Substitutions in a nanobody against sulfurtransferase TusA

The target is sulfurtransferase TusA from Rhodospirillales: MTTPSSETLLDVRGLSCPLPVLKAHRLLRDMSPGAKLRVLATDRASVADFQSFCRETGHALIAFGEEGPVLSFVIRRKTPPETASSSSSL

The starting nanobody, numbered sequentially along its chain, is: EVQLVESGGGLVQAGGSLRLSCAASGFISSIDGFGWYRQAPGKQRVVVASIFPFGITNYPDSVKGRFTISRDNAKNTVYLQMNSLKPEDTAVYYCAKYRPDDVEPDHWGQGTQVTVSS

The predicted pose of the binder on its target:
């Protein structure tokens, strides 16, 4: 791991649906575009929930792992569609 | 101020269907969650369906496959479709609004009675 401190960690182990997704949404909303969030969860519903969440919001689910009962997700905060043209349509 | 008004309750035969509506007014965000709860006589109020942002719904096993929660953001209305009703579904049904990013209700409707006869 080249930069372990380059991603934000969200620990939602022990929490049930929908809390892992709701807490991830709150953090991602305040993160810079392209930044990464690592989520640790134990509720198996999180797999489907984070897939649906990323599809609905446009964030990218770039990694998934499972170590024993712990599920690990890496989500990249979406880049707004106007990143290259933010000043041109005023 | 948020107000929730339930409608659509009534008497229905076992095996029947009923659709409840919850009209929400006041400040309602697209990221608010909503739930349907029920309370039978002498029992605690319990959740029977919840709807959250991002296509997430949740149901207890006792109603899963029979009840469906949905929402229409344009009308600020939440629905509960109840199919294959049983006498044990008899209760007062309440609509609740959750705070953003939360699963705790902060507003409740006054309730609508559902009675399922055998």
């Amino acid at each position: 791991m080249t930069t372990p401190s380059s991603e934000t960690l969200l620990d939602v182990r022990g929490l049930s649906c929908p809390l892992p997704v709701l807490k991830a949404h709150r953090l991602l909303r305040d993160m810079s575009p392209g930044a990464k969030l690592r989520v640790l969860a134990t509720d198996r519903a999180s797999v489907a929930d984070f897939q649906s969440f990323c599809r609905e919001t446009g964030h990218a689910l770039i990694a998934f792992g499972e170590e024993g009962p712990v599920l690990s997700f890496v989500i990249r905060r979406k880049t707004p569609p106007e990143t290259a043209s933010s000043s041109s349509s005023l | 101020e948020v107000q929730l008004v339930e409608s659509g309750g009534g008497l229905v035969q076992a095996g029947g269907s009923l659709r409840l509506s919850c009209a929400a007014s006041g400040f309602i965000s697209s990221i608010d969650g909503f739930g349907w709860y029920r309370q039978a006589p002498g029992k605690q109020r319990v959740v029977v369906a919840s709807i959250f942002p991002f296509g997430i719904t949740n149901y207890p096993d006792s109603v899963k496959g029979r009840f469906t929660i949905s929402r229409d953001n344009a009308k600020n209305t939440v629905y509960l479709q109840m199919n294959s009703l049983k006498p044990e579904d008899t209760a007062v049904y309440y609509c609740a609004k959750y705070r953003p990013d939360d699963v705790e209700p902060d507003h409740w409707g006054q309730g609508t009675q559902v009675t399922v006869s055998s």

All structures and outcomes here are computational predictions, not measurements.

Q: What happens to binding of TusA when the binder carries F54T and D101Y?

A: Binding is predicted to deteriorate. The binder's F54, in CDR2, lies against target H25, F53, E56 and T57, while D101, in CDR3, forms a salt bridge with target R29. The mutant has no reliable pose, perhaps because it gives up both that ring and that charge. The starting sequence remains the working design.

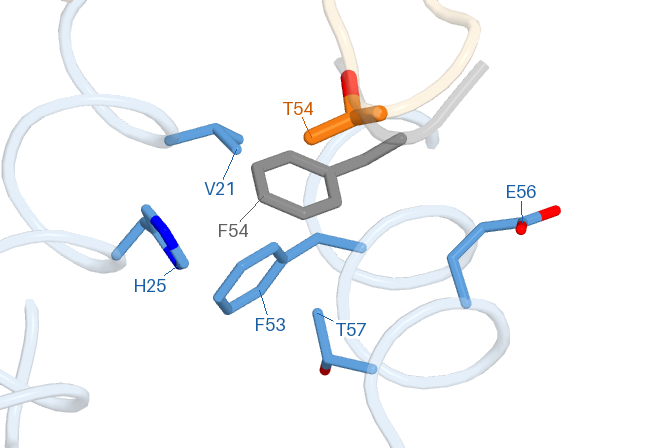
F54T overlaid on the earlier pose, with the old side chain gray, the new one orange and target V21, H25, F53, E56 and T57 blue. Only one of the repeated predictions is pictured each time, with dashes for its possible hydrogen bonds; the text goes by what most predictions agree on, which may be fewer bonds.

Q: Is I31L with D101E favourable or unfavourable for binding?

A: Favourable, by prediction, and this mutant becomes the working design. In CDR1, I31 grazes target H25 and R29, whereas L31 grazes only H25. E101 keeps the salt bridge to target R29. Glutamate's extra reach may suit that pairing, but either substitution could be responsible.

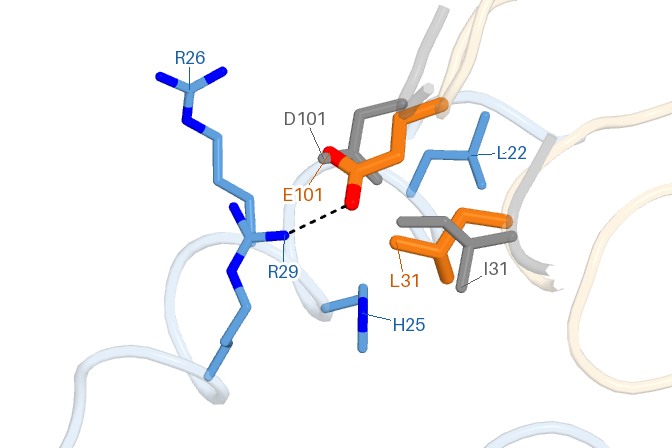
D101E and I31L beside target L22, H25, R26 and R29.

Q: Can the mutant with L31D and I56R out-bind the working design?

A: No, it is predicted to fall far short. I56, in CDR2, rests against target V21 and D49. Arginine might seem a natural partner for D49, but the mutant cannot be placed reliably. A charge may be unwelcome beside the nonpolar V21, and L31D could also contribute.

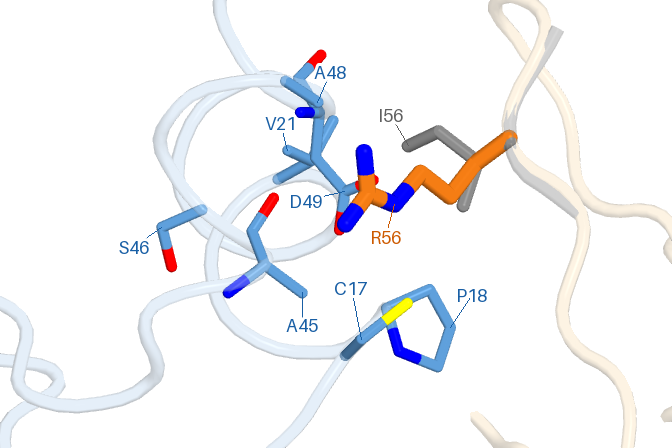
I56R overlaid on the earlier pose, near target P18, V21 and D49.

Q: Would F52Y with P100S be a step backward for this binder?

A: No, a predicted step forward, and both are kept. In CDR2, Y52 sits against target P18 as F52 did, a common pairing of aromatic ring and proline. Neither residue at CDR3 position 100 makes a lasting contact. Binder E101 loses its salt bridge to target R29, and binder V103 loses contact with target L19, so the contacts do not explain the gain.

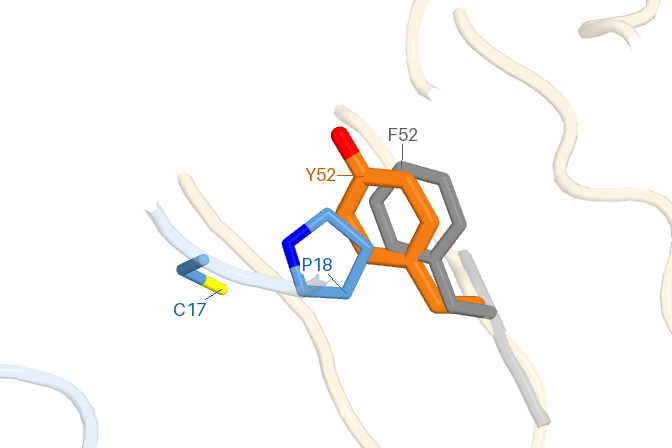
F52Y beside target C17 and P18.

Q: What is the binding consequence of Y52M with D102N?

A: Greatly reduced predicted binding. The binder's Y52 meets target P18, while D102, in CDR3, only brushes target L22. No dependable pose emerges for the mutant, possibly because flexible methionine replaces a flat ring poorly.

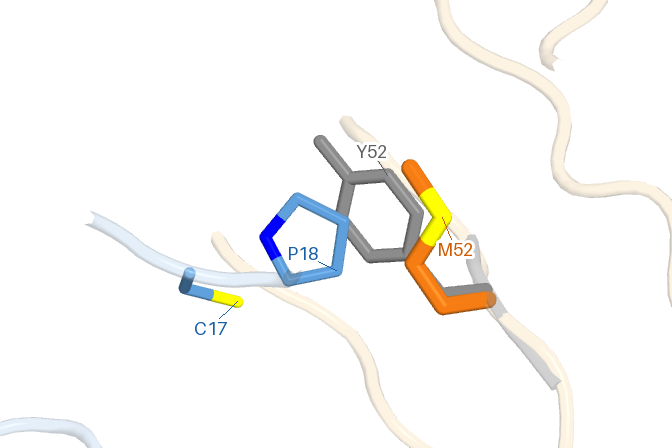
Y52M beside target C17 and P18.

Q: What happens to binding when the binder carries Y52I and E101W?

A: Binding is expected to deteriorate sharply. In the working design, E101 now lies against target R26 and forms a salt bridge with it. Tryptophan cannot make that bridge, and isoleucine offers target P18 no ring. Either loss could explain why the mutant finds no convincing pose.

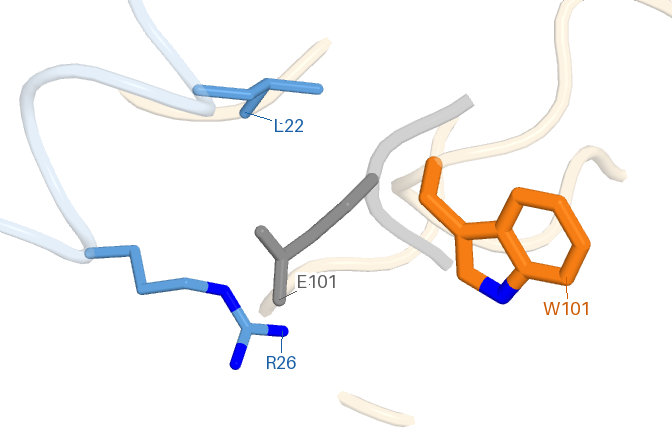
E101W overlaid on the earlier pose, near target L22 and R26.

Q: Is L31S with E101Y favourable or unfavourable?

A: Neither; it looks neutral in the prediction, so the working design stays. S31 lightly touches target H25 and R29. Y101 trades the salt bridge for packing against target H25, R26 and R29 and a hydrogen bond to R29. Binder N58 gains a hydrogen bond to the backbone of target C17, and binder V103 regains target L19, but binder F54 loses its backbone hydrogen bond to target S52. Gains and losses may cancel.

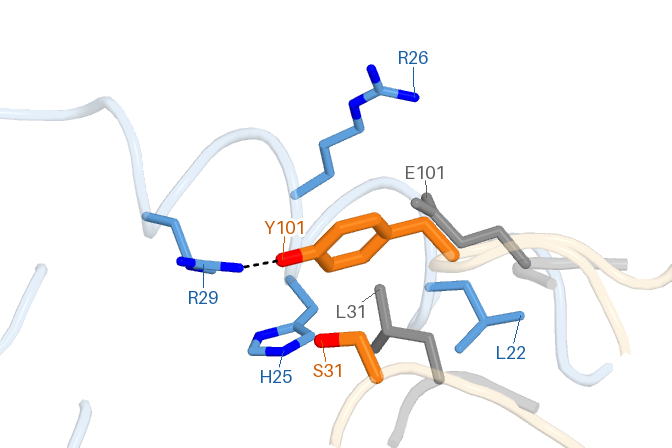
E101Y and L31S beside target L22, H25, R26 and R29.

Q: Can the mutant with G55H and I56F out-bind the working design?

A: No, its modelled binding falls far short. G55, in CDR2, skims target S52 and E56, next to where binder I56 meets target V21 and D49. The mutant's placement is uncertain, and two added rings may crowd this turn.

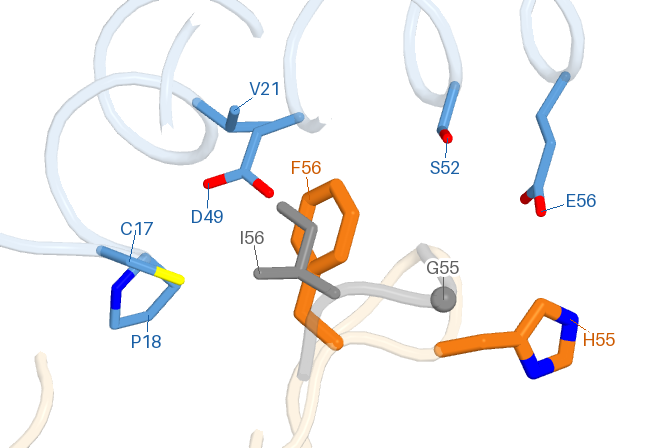
I56F and G55H near target V21, D49, S52 and E56.

Q: Would F54R with D102R be a step backward?

A: Yes, predicted binding worsens greatly. The binder's F54 covers target V21, H25, F53, E56 and T57, and the mutant has no trustworthy pose. Arginine probably fits this partly nonpolar patch badly, and added positive charge may be repelled by target R26 and R29.

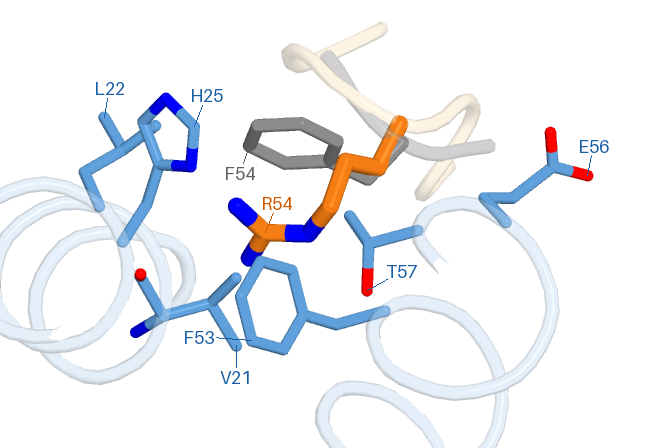
F54R overlaid on the earlier pose, near target V21, H25, F53, E56 and T57.

Q: What is the binding consequence of Y52L with I56R?

A: Much weaker computed binding. The substitutions remove the ring facing target P18 and put a charge where isoleucine met target V21. No clear pose results, which suggests that this nonpolar stretch needs at least one of the replaced side chains.

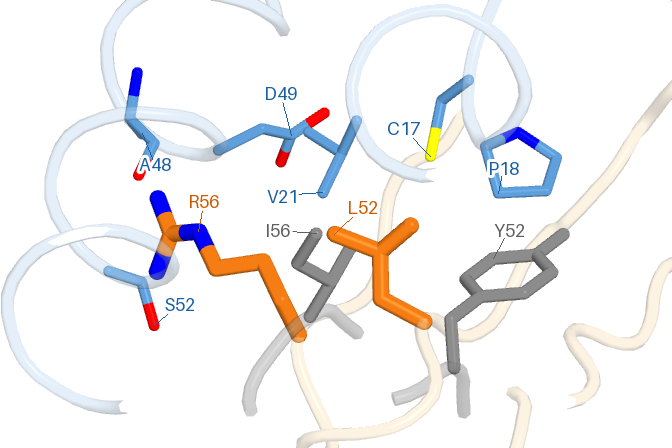
I56R and Y52L near target P18, V21 and D49.

Q: What happens to binding when the binder carries Y52H and F54L?

A: Binding is predicted to deteriorate severely. Histidine offers target P18 a smaller, more polar ring, and leucine offers target H25 and F53 no aromatic face. The mutant cannot be positioned with confidence, so rough chemical similarity seems insufficient.

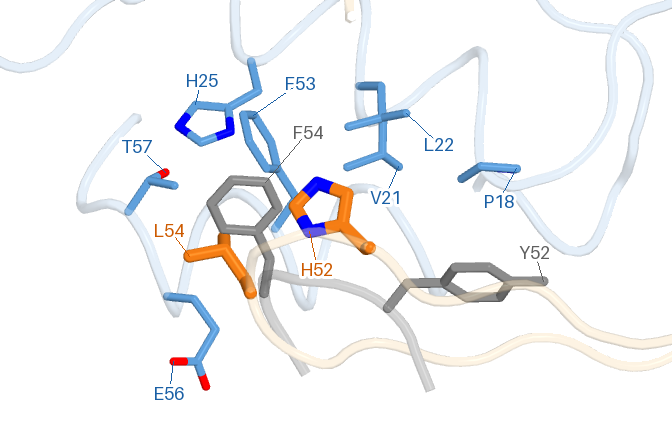
F54L and Y52H near target P18, V21, H25 and F53.

Q: Is Y52I with F54Y favourable or unfavourable?

A: Strongly unfavourable, by prediction. F54Y adds only a hydroxyl, yet the mutant has no reliable pose. The patch around target F53 may lack room for that group, but losing the ring against target P18 could be enough alone.

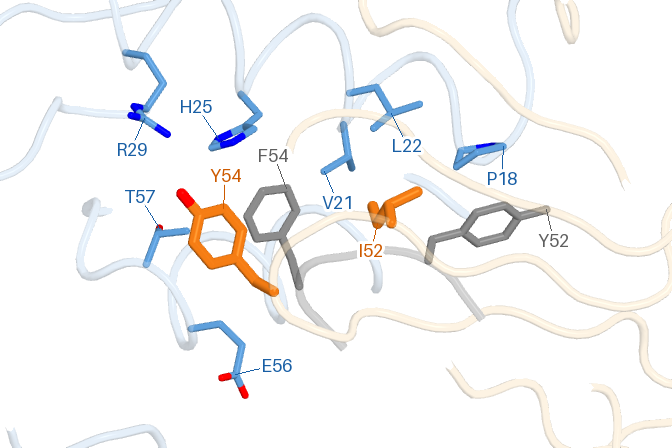
F54Y and Y52I near target P18, H25, E56 and T57.

Q: Can the mutant with D102S and P105I out-bind the working design?

A: Yes, it is predicted to, and both substitutions are carried forward. S102 brushes target L22 just as D102 did, and position 105, also in CDR3, has no persistent contact before or after. The contacts leave the gain unexplained, though removing a charge and a rigid proline may let the loop settle better.

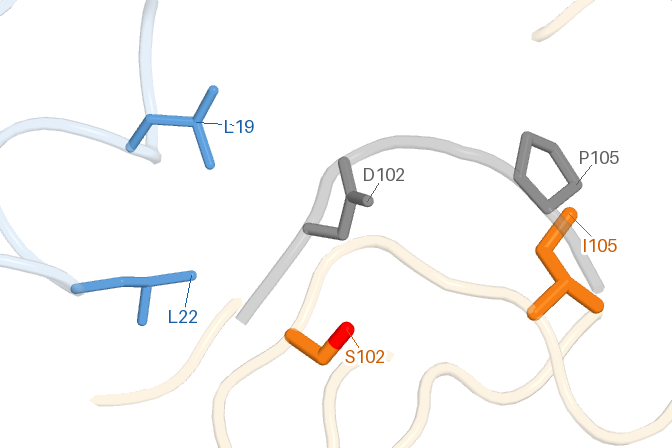
D102S and P105I with target L19 and L22.

Q: Would Y52R with G55R be a step backward?

A: Yes, modelled binding worsens greatly. R52 still lies against target P18, and R55 gains packing and a salt bridge with target E56, while binder N58 loses its contact with target C17. The new bridge apparently cannot make up for losing the aromatic ring, glycine's flexibility or both.

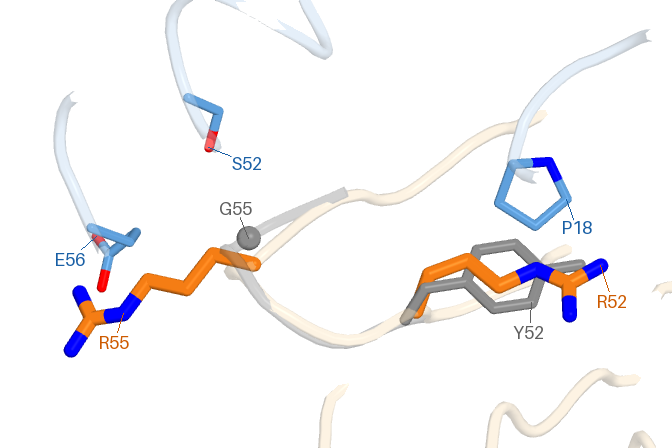
G55R and Y52R beside target P18, S52 and E56.

Q: What is the binding consequence of F54T with I56L?

A: Sharply reduced predicted binding. Threonine is probably too small to span target V21, H25, F53, E56 and T57, while leucine changes the shape offered to target V21 and D49. The mutant has no dependable pose.

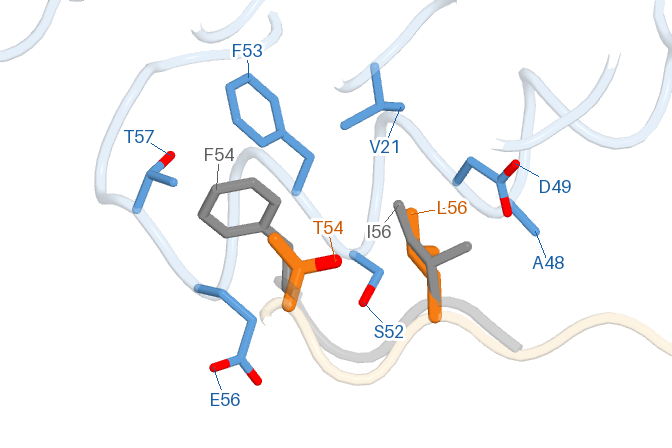
F54T and I56L overlaid on the earlier pose, near target V21, D49, F53 and E56.

Q: What happens to binding when the binder carries Y52L and F54Y?

A: Binding is expected to deteriorate greatly. As with isoleucine, leucine at binder position 52 gives no convincing pose alongside Y54. The cause may be the missing ring at target P18, the added hydroxyl near target F53, or both.

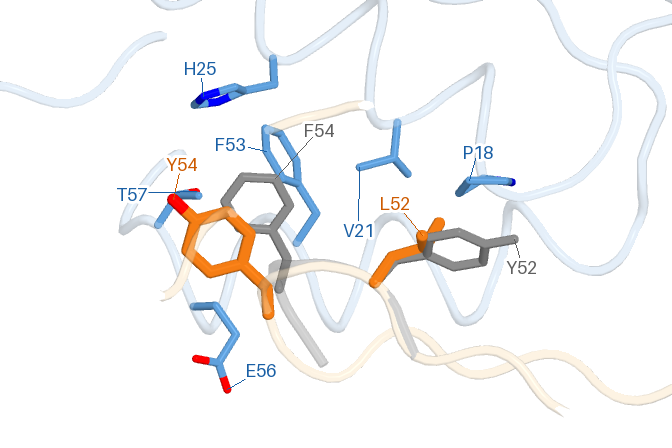
F54Y and Y52L overlaid on the earlier pose, near target P18, H25 and F53.

Q: Is F54L with I56K favourable or unfavourable?

A: Highly unfavourable, as computed. Leucine removes the ring facing target H25 and F53. Lysine could in principle pair with target D49, but probably suits target V21 poorly. Where the mutant would sit is unclear.

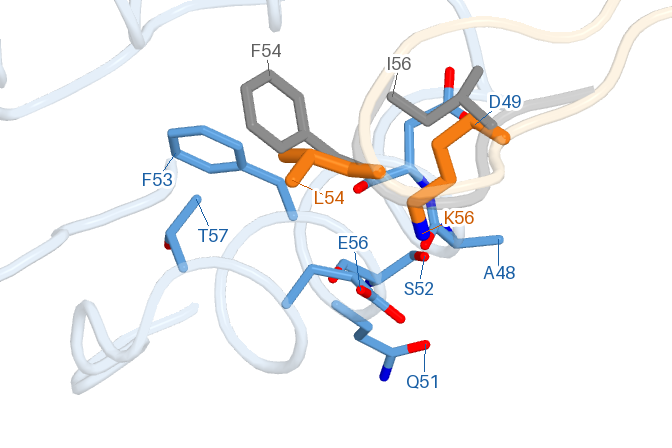
F54L and I56K overlaid on the earlier pose, near target D49, S52, F53 and E56.

Q: Can the mutant with I56L and S102N out-bind the working design?

A: No, it is predicted to fall short. L56 keeps target V21 and D49 and adds P18, while N102 grazes target L19 instead of L22. Binder S100 gains a backbone hydrogen bond to target R26, but binder N58 leaves target C17. The added contacts bring no net benefit, perhaps because the loops shift to make them.

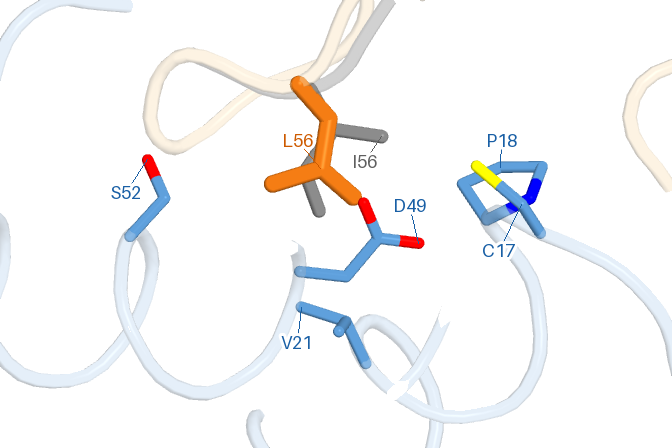
I56L beside target C17, P18, V21, D49 and S52.

The best design carries I31L, F52Y, P100S, D101E, D102S and P105I. It is predicted to bind far better than the starting nanobody, with moderate confidence in its modelled interface. Its sequence is: EVQLVESGGGLVQAGGSLRLSCAASGFISSLDGFGWYRQAPGKQRVVVASIYPFGITNYPDSVKGRFTISRDNAKNTVYLQMNSLKPEDTAVYYCAKYRSESVEIDHWGQGTQVTVSS

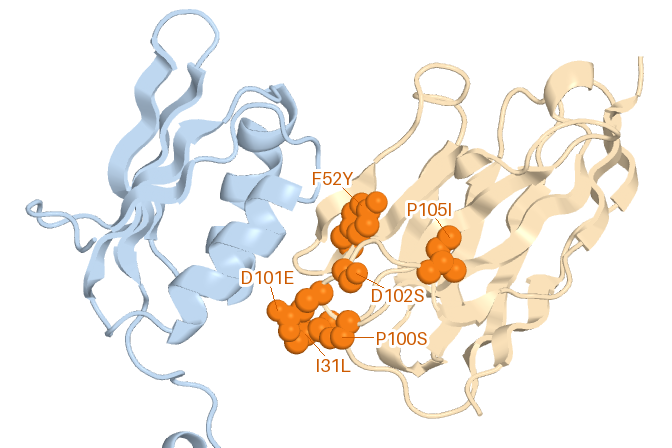
The final complex, with the target pale blue, the binder pale orange and side chains that differ from the start as orange spheres.

Because substitutions come in pairs, preferences at single positions are inferences. The predictions favour an interface carried by CDR2: tyrosine or phenylalanine at 52 against target P18, glycine at 55, isoleucine at 56 against target V21 and D49, and N58 against target C17. At its centre they favour phenylalanine at 54, which covers target V21, H25, F53, E56 and T57 and makes a backbone hydrogen bond to target S52.

In CDR3, nonpolar V103 meets target P18 and L19, while E101 forms a salt bridge with target R29 and a backbone hydrogen bond with target R26. Tyrosine also appears tolerated at 101. The favoured L31, S100, S102 and I105 touch the target little or not at all, so the margins seem worth varying. The predictions argue against giving up the six-membered ring at 52, replacing F54, adding bulk at 55 and 56, or putting positive charges in CDR2, even where an acidic target residue lies within reach.